Minibinder substitutions against a pyridoxamine 5'-phosphate oxidase family protein

A phenylalanine on a loop, its ring within reach of a binder helix, marked the site, with lysines and arginines lying around it. The target was a pyridoxamine 5'-phosphate oxidase family protein, or possibly one domain of it, from Eubacteriales Family XIII. Incertae Sedis. All structures and outcomes here were computed, and none was measured in an experiment.

Target sequence: MKEIINFLEQNKFGNLATSADGQPYVRPFEYGFKTDDGVFFYTSDDKAVYSQLQSNPKASFCATDENLTYVQLTGDVKFTDDKKYKDMMIQNSRNASKIYQSADNPQFKVFYMPHGHAMMHKHEGGYVCDENF

Starting binder, 84 residues: SRNRRKLKAIIRVLKIMLKEVDPSKKAIIKVIKELLRRAKRYLRLVEEFGGGEDGEGLSEEDRRAVEDFIKEAISFILAYYAQN

That phenylalanine was target F13. At the start, the binder's helix 3 lay against target F13, P28, N95, K98 and I99, while helix 2 met target K98, I99 and Q101. The binder's C-terminal tail reached target R27, K47 and A48. Each trial was compared with the parent, the best design up to that point.

Trial 1. I32L/Y81S changed binder I32 in helix 2, which had no lasting contact with the target, and Y81 in helix 3, which only grazed target K47. The pair outperformed the parent in silico and was carried forward. L32 still had no stable partner on the target and S81 still just brushed K47, so the contacts did not explain the gain.

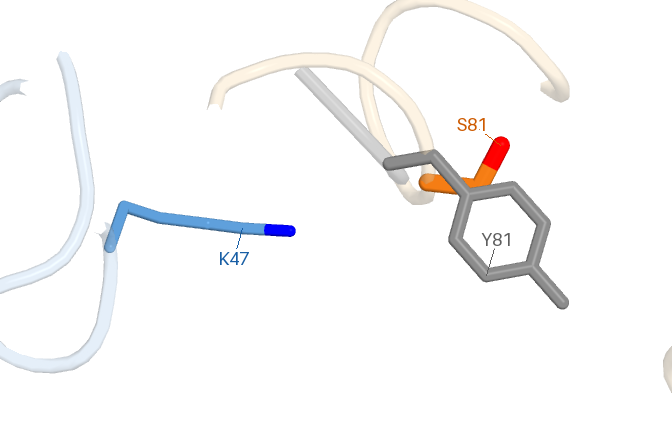
Y81S beside target K47, with the old side chain in gray, the new one in orange and target residues in blue. Dashes in these pictures mark polar contacts in a single prediction; the discussion ignores those that don't recur across predictions.

Trial 2. E72D/A79G shortened two side chains in helix 3. E72 had formed a salt bridge with target K98, and A79 had rested against target F13 and N95. The variant was predicted to diminish binding sharply and was dropped. D72 paired with target R94 instead, and G79 lost the alanine's packing, making a backbone hydrogen bond to target K47. The tail also left target P28 and F29, with A82 moving onto R27. Glycine removes a nonpolar contact and tends to destabilize helices, a plausible cause, though the two substitutions were not separated.

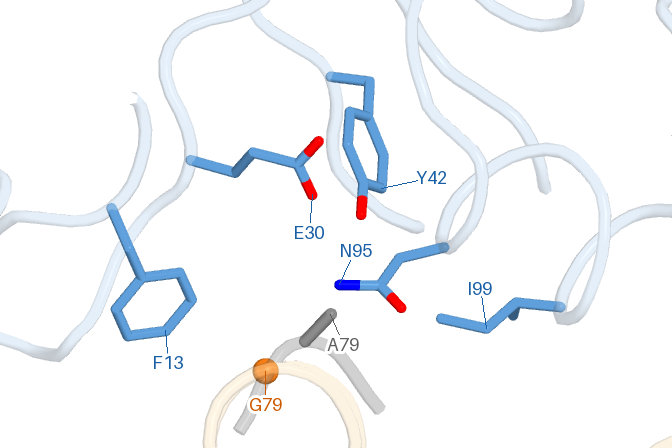
A79G among target F13, E30, Y42, N95 and I99.

Trial 3. L78A/Y80F altered L78, which lay against target F13 and P28, and Y80, which touched target I99 and made a backbone hydrogen bond to K47. It underperformed badly in silico and was set aside. A78 reached F13 but not P28, while F80 kept I99 and lost the bond to K47. Thinner coverage of the nonpolar patch or the missing bond could each have contributed.

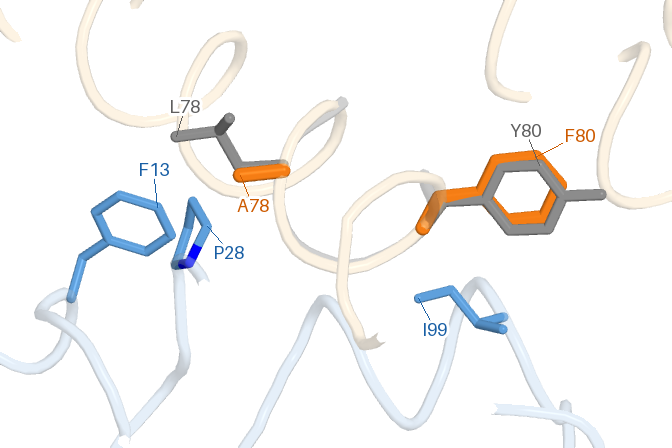
L78A/Y80F with target F13, P28 and I99.

Trial 4. A82G/Q83A trimmed the tail, where A82 touched target P28 and Q83 touched target F29. Expected affinity was about the same, and the parent stayed. G82 made a backbone hydrogen bond to target K47, while A83 sat against R27, F29 and V49 and bonded to T43 through its backbone. Binder N84 traded its bond to target R27 for contacts with F29 and E30. The tail seemed able to adopt different arrangements of similar value.

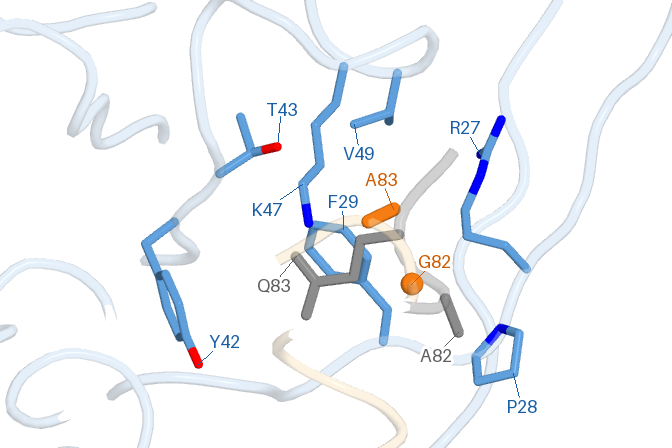
A82G/Q83A near target R27, P28, F29, T43, K47 and V49.

Trial 5. N84K replaced the binder's last residue, which had a backbone hydrogen bond to target R27. The substitution was expected to reduce affinity and was not kept. K84 found no persistent partner, although binder Q83 gained hydrogen bonds to target T43 and K47. A positive side chain may have been unwelcome so near the target's R27 and K47.

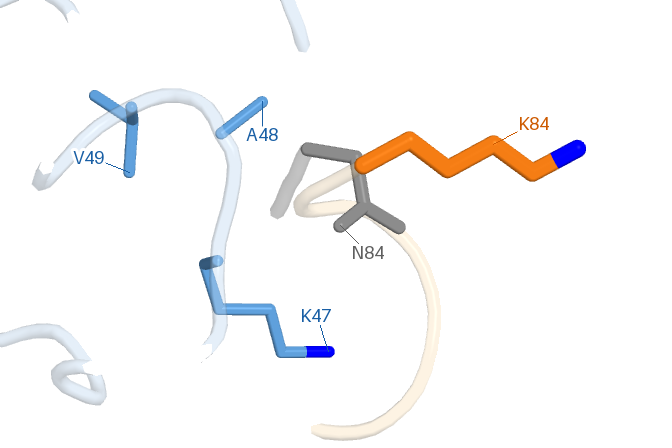
N84K near target K47, A48 and V49.

Trial 6. L78K put a charged side chain where the helix 3 leucine met target F13 and P28. It underperformed the parent in silico and was discarded. K78 touched the same residues, as the hydrocarbon stem of a lysine can. The loss therefore probably came from chemistry: a branched, wholly nonpolar leucine suits an aromatic ring and a proline better than a flexible chain whose charged tip needs water.

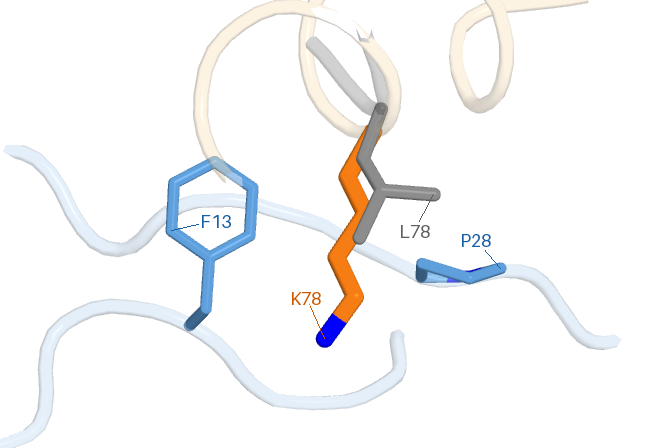
L78K against target F13 and P28.

Trial 7. N84H revisited the terminal asparagine and its backbone bond to target R27. Predicted binding hardly moved, so the parent was retained. H84 preserved that bond and added a backbone-to-backbone bond with target V49. Meanwhile binder Y80 lost its bond to target K47, and A82 and Q83 came away from target P28 and F29. Gains and losses may have cancelled, and the mostly neutral histidine would have avoided the full positive charge of lysine.

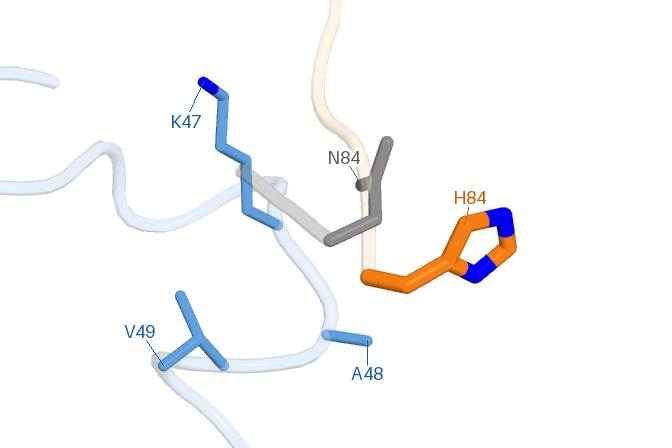
N84H near target K47, A48 and V49.

Trial 8. E72K/A82M reversed the charge of the salt-bridge partner of target K98 and enlarged the tail alanine that touched target P28. The design performed level with the parent in silico and was not adopted. K72 lay against target R94 despite their like charges, and M82 stayed on P28. Unless the methionine masked a penalty, the original salt bridge was dispensable, which pointed toward the glycine as the likelier problem in trial 2.

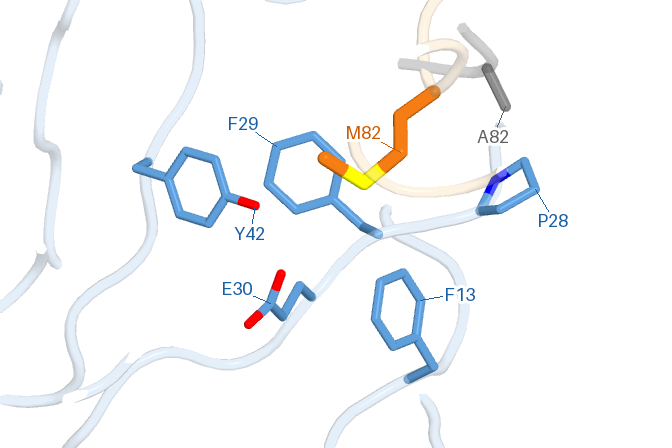
A82M with target F13, P28, F29, E30 and Y42.

Trial 9. V31I/A79N changed V31 in helix 2, which leaned on target K98, and A79, next to target F13 and N95. A steep fall in binding was predicted, and the pair was dropped. The binder could not be placed reliably, so no new contacts could be read. A polar amide may have fitted poorly beside the phenylalanine, but a contribution from the bulkier I31 could not be excluded.

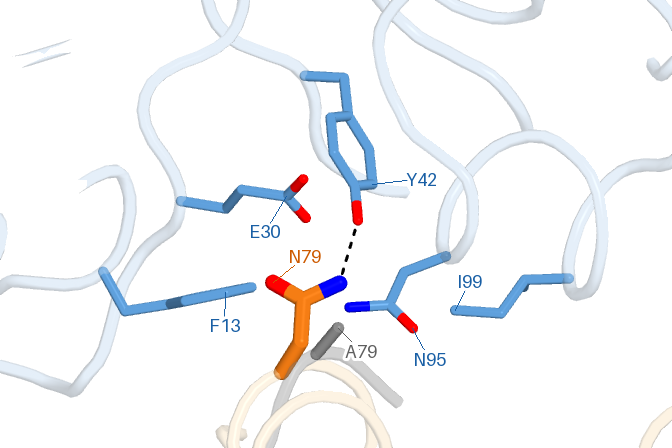
A79N among target F13, E30, Y42, N95 and I99.

Trial 10. A79D/Y80F combined an acid at the position facing target F13 and N95 with removal of the hydroxyl from Y80, the neighbor of target K47 and I99. This was expected to reduce affinity greatly, and the parent stood. The modelled placement was too uncertain to assign contacts. Shielding a carboxylate from water near target F13 and E30 would probably be costly, although Y80F may have shared the blame.

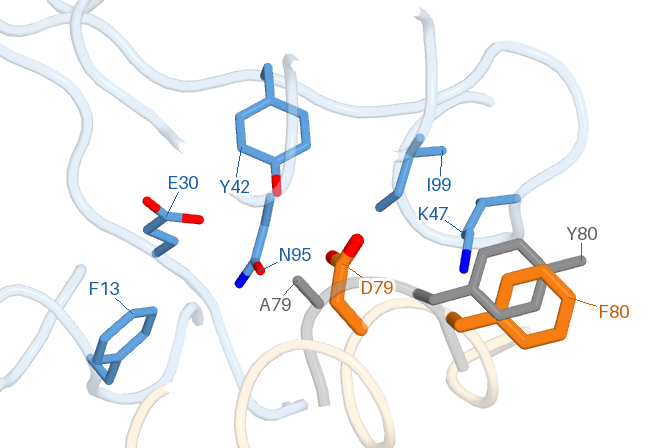
A79D/Y80F with target F13, E30, Y42, K47, N95 and I99.

Trial 11. I28F/S75D/A82L spanned helix 2, helix 3 and the tail. I28 had touched target I99, S75 had hydrogen-bonded to target N95 through both side chain and backbone, and A82 had touched target P28. The variant underperformed by a wide margin in silico and was abandoned. F28 and L82 kept their predecessors' partners, but D75 lost the bonds to N95 and lay against target F13. Trading hydrogen bonds for a charge beside an aromatic ring was a likely liability, though it was not tested alone.

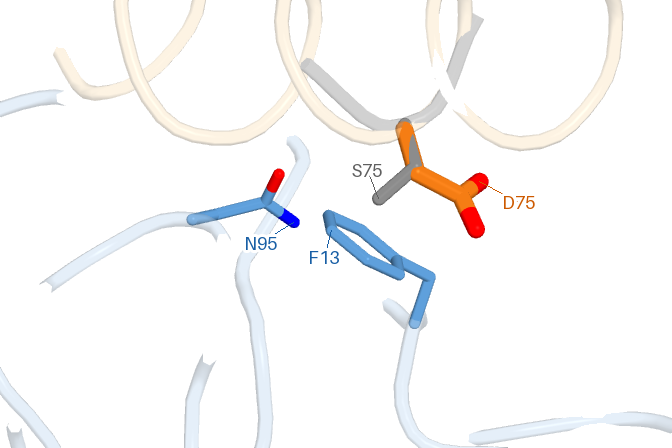
S75D beside target F13 and N95.

Trial 12. A79E alone replaced the alanine that sat against target F13 and N95. It was predicted to diminish binding strongly and was not carried forward. E79 reached target Y42 and I99, hydrogen-bonded to Y100 and made a backbone bond to K47, while binder R38 came close to the like-charged target K98. The new contacts probably could not repay the cost of placing an acid in such nonpolar surroundings.

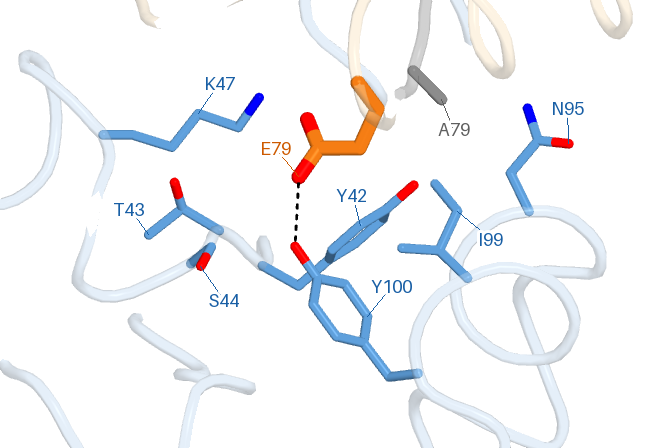
A79E with target Y42, K47, N95, I99 and Y100.

Trial 13. A79P/S81A/Q83E changed A79, on target F13 and N95; S81, at the fringe of target K47; and Q83, on target F29. Expected affinity dropped markedly, leaving the parent in place. No dependable binding arrangement emerged. Proline lacks the backbone hydrogen that a helix needs and may have distorted the end of helix 3, but the three effects could not be disentangled.

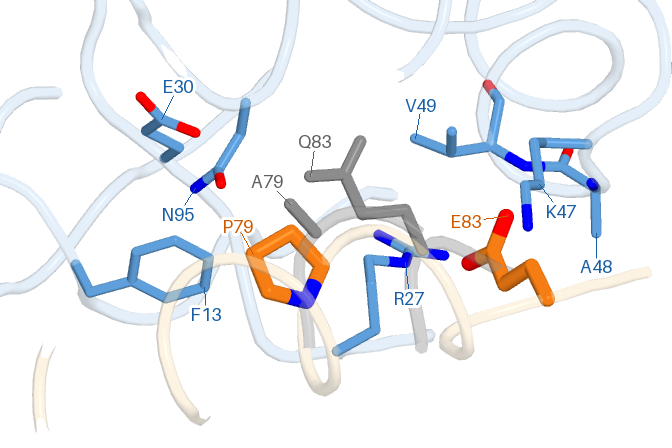
A79P/Q83E, laid onto the parent's pose, with target F13, R27, K47, A48, V49 and N95.

Trial 14. A79M put a long, flexible side chain in place of the alanine touching target F13 and N95. The substitution was predicted to boost binding, and this design became the parent. M79 extended to target F29 and Y42 and made a backbone hydrogen bond to K47. The tail left target P28 and F29, with Q83 and N84 forming backbone-to-backbone bonds to target A48 and V49, respectively. Binder S75 lost its backbone bond to target N95, and binder R38 approached target K98. Glutamate had also reached Y42 and brought R38 near K98, so the difference probably lay in methionine offering the aromatic rings an uncharged, nonpolar surface.

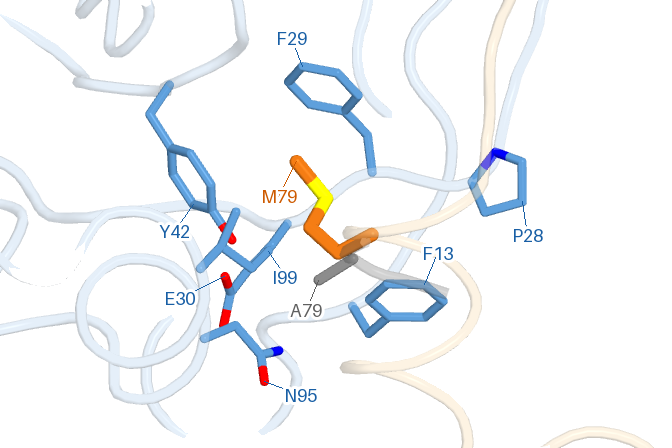
A79M among target F13, P28, F29, Y42, N95 and I99.

Trial 15. E67K reversed a charge in helix 3 at a position with no sustained target contact. It made essentially no difference in silico and was not kept. K67 likewise stayed clear of the target, presumably too distant for its charge to matter.

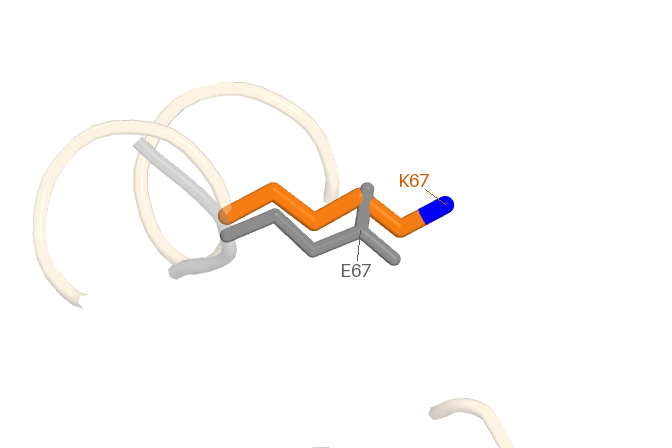
E67K, with no target residue close enough to be drawn.

Trial 16. I28F/S75A/Y80E changed three interface residues. I28 and Y80 both touched target I99, Y80 also made a backbone bond to target K47, and S75 lay on target F13 while hydrogen-bonding to N95. The combination was expected to reduce affinity severely and was dropped. Its position on the target was left unresolved. Removing the serine hydroxyl while altering both of these neighbors of I99 may have undone too much, with no single culprit identifiable.

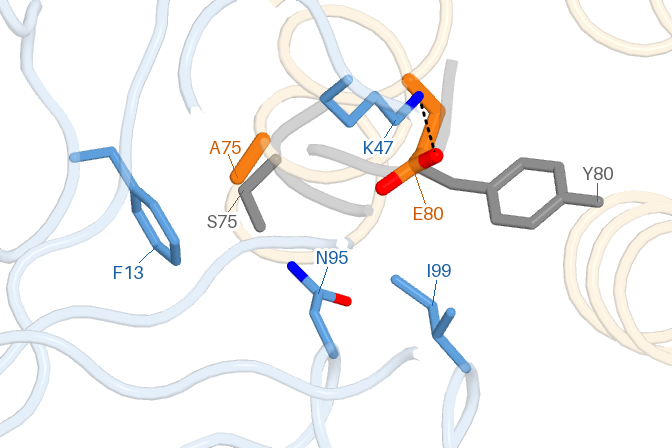
S75A/Y80E with target F13, K47, N95 and I99.

Trial 17. V31T/L35Y/Q83D changed V31, which touched target K98; L35, a helix 2 residue without a regular target partner; and Q83, whose backbone bonded to that of target A48. The variant outperformed the parent in silico and was adopted. T31 and Y35 both lay against target K98, whose salt bridge passed from binder E72 to E34, and binder R38 no longer sat near it. D83 kept the A48 bond, formed a salt bridge with target R27, nestled against K47 and hydrogen-bonded to the V49 backbone. Binder K71 paired with target E66, E72 moved against target R94, and N84 lost its bond to R27. An acid in the basic patch and a ring along the lysine's stem both plausibly helped, but neither was isolated.

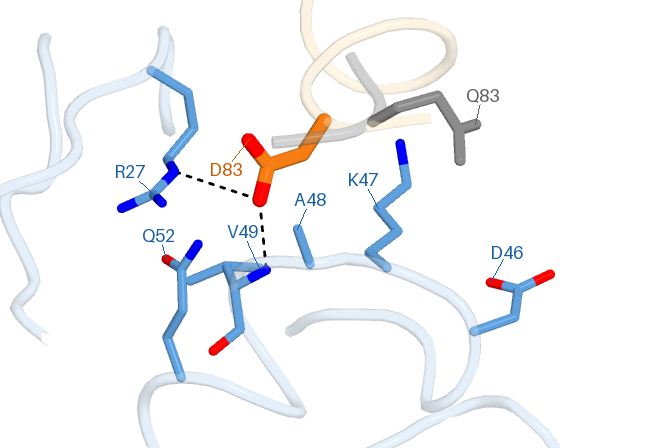
Q83D with target R27, D46, K47, A48, V49 and Q52.

The trial 17 design was the best overall, carrying V31T/I32L/L35Y/A79M/Y81S/Q83D. It far outperformed the starting binder in silico, and its interface was predicted with confidence.

Final binder: SRNRRKLKAIIRVLKIMLKEVDPSKKAIIKTLKEYLRRAKRYLRLVEEFGGGEDGEGLSEEDRRAVEDFIKEAISFILMYSADN

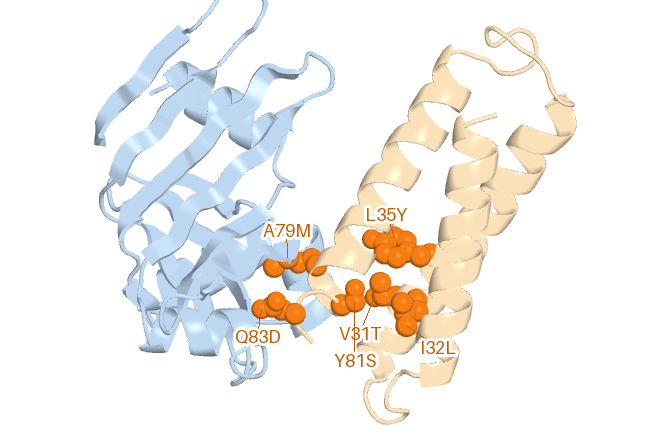
The final complex, with the target in pale blue, the binder in pale orange and side chains that differ from the start as orange spheres.

For this target, the predictions favored a nonpolar center on helix 3: leucine at binder position 78 against target F13 and P28, and methionine at 79 reaching target F29 and Y42. These positions had the clearest evidence, from single substitutions. Binder S75 bonded to target N95, while F76, Y80 and I28 covered target I99. Every variant that changed 28, 75 or 80 fared much worse, although always alongside other substitutions, and F76 went untested.

Around that center, the favored design complemented the target's charges, with binder D83 at target R27, E34 at K98, E72 at R94 and K71 at E66. T31 and Y35 flanked target K98, and the tail hydrogen-bonded along target K47 to V49. Binder positions 67, 72 and 82 appeared more forgiving. The predictions argued against lysine at 78 or 84 and glutamate at 79 and, less directly, against glycine, proline, asparagine or aspartate at 79.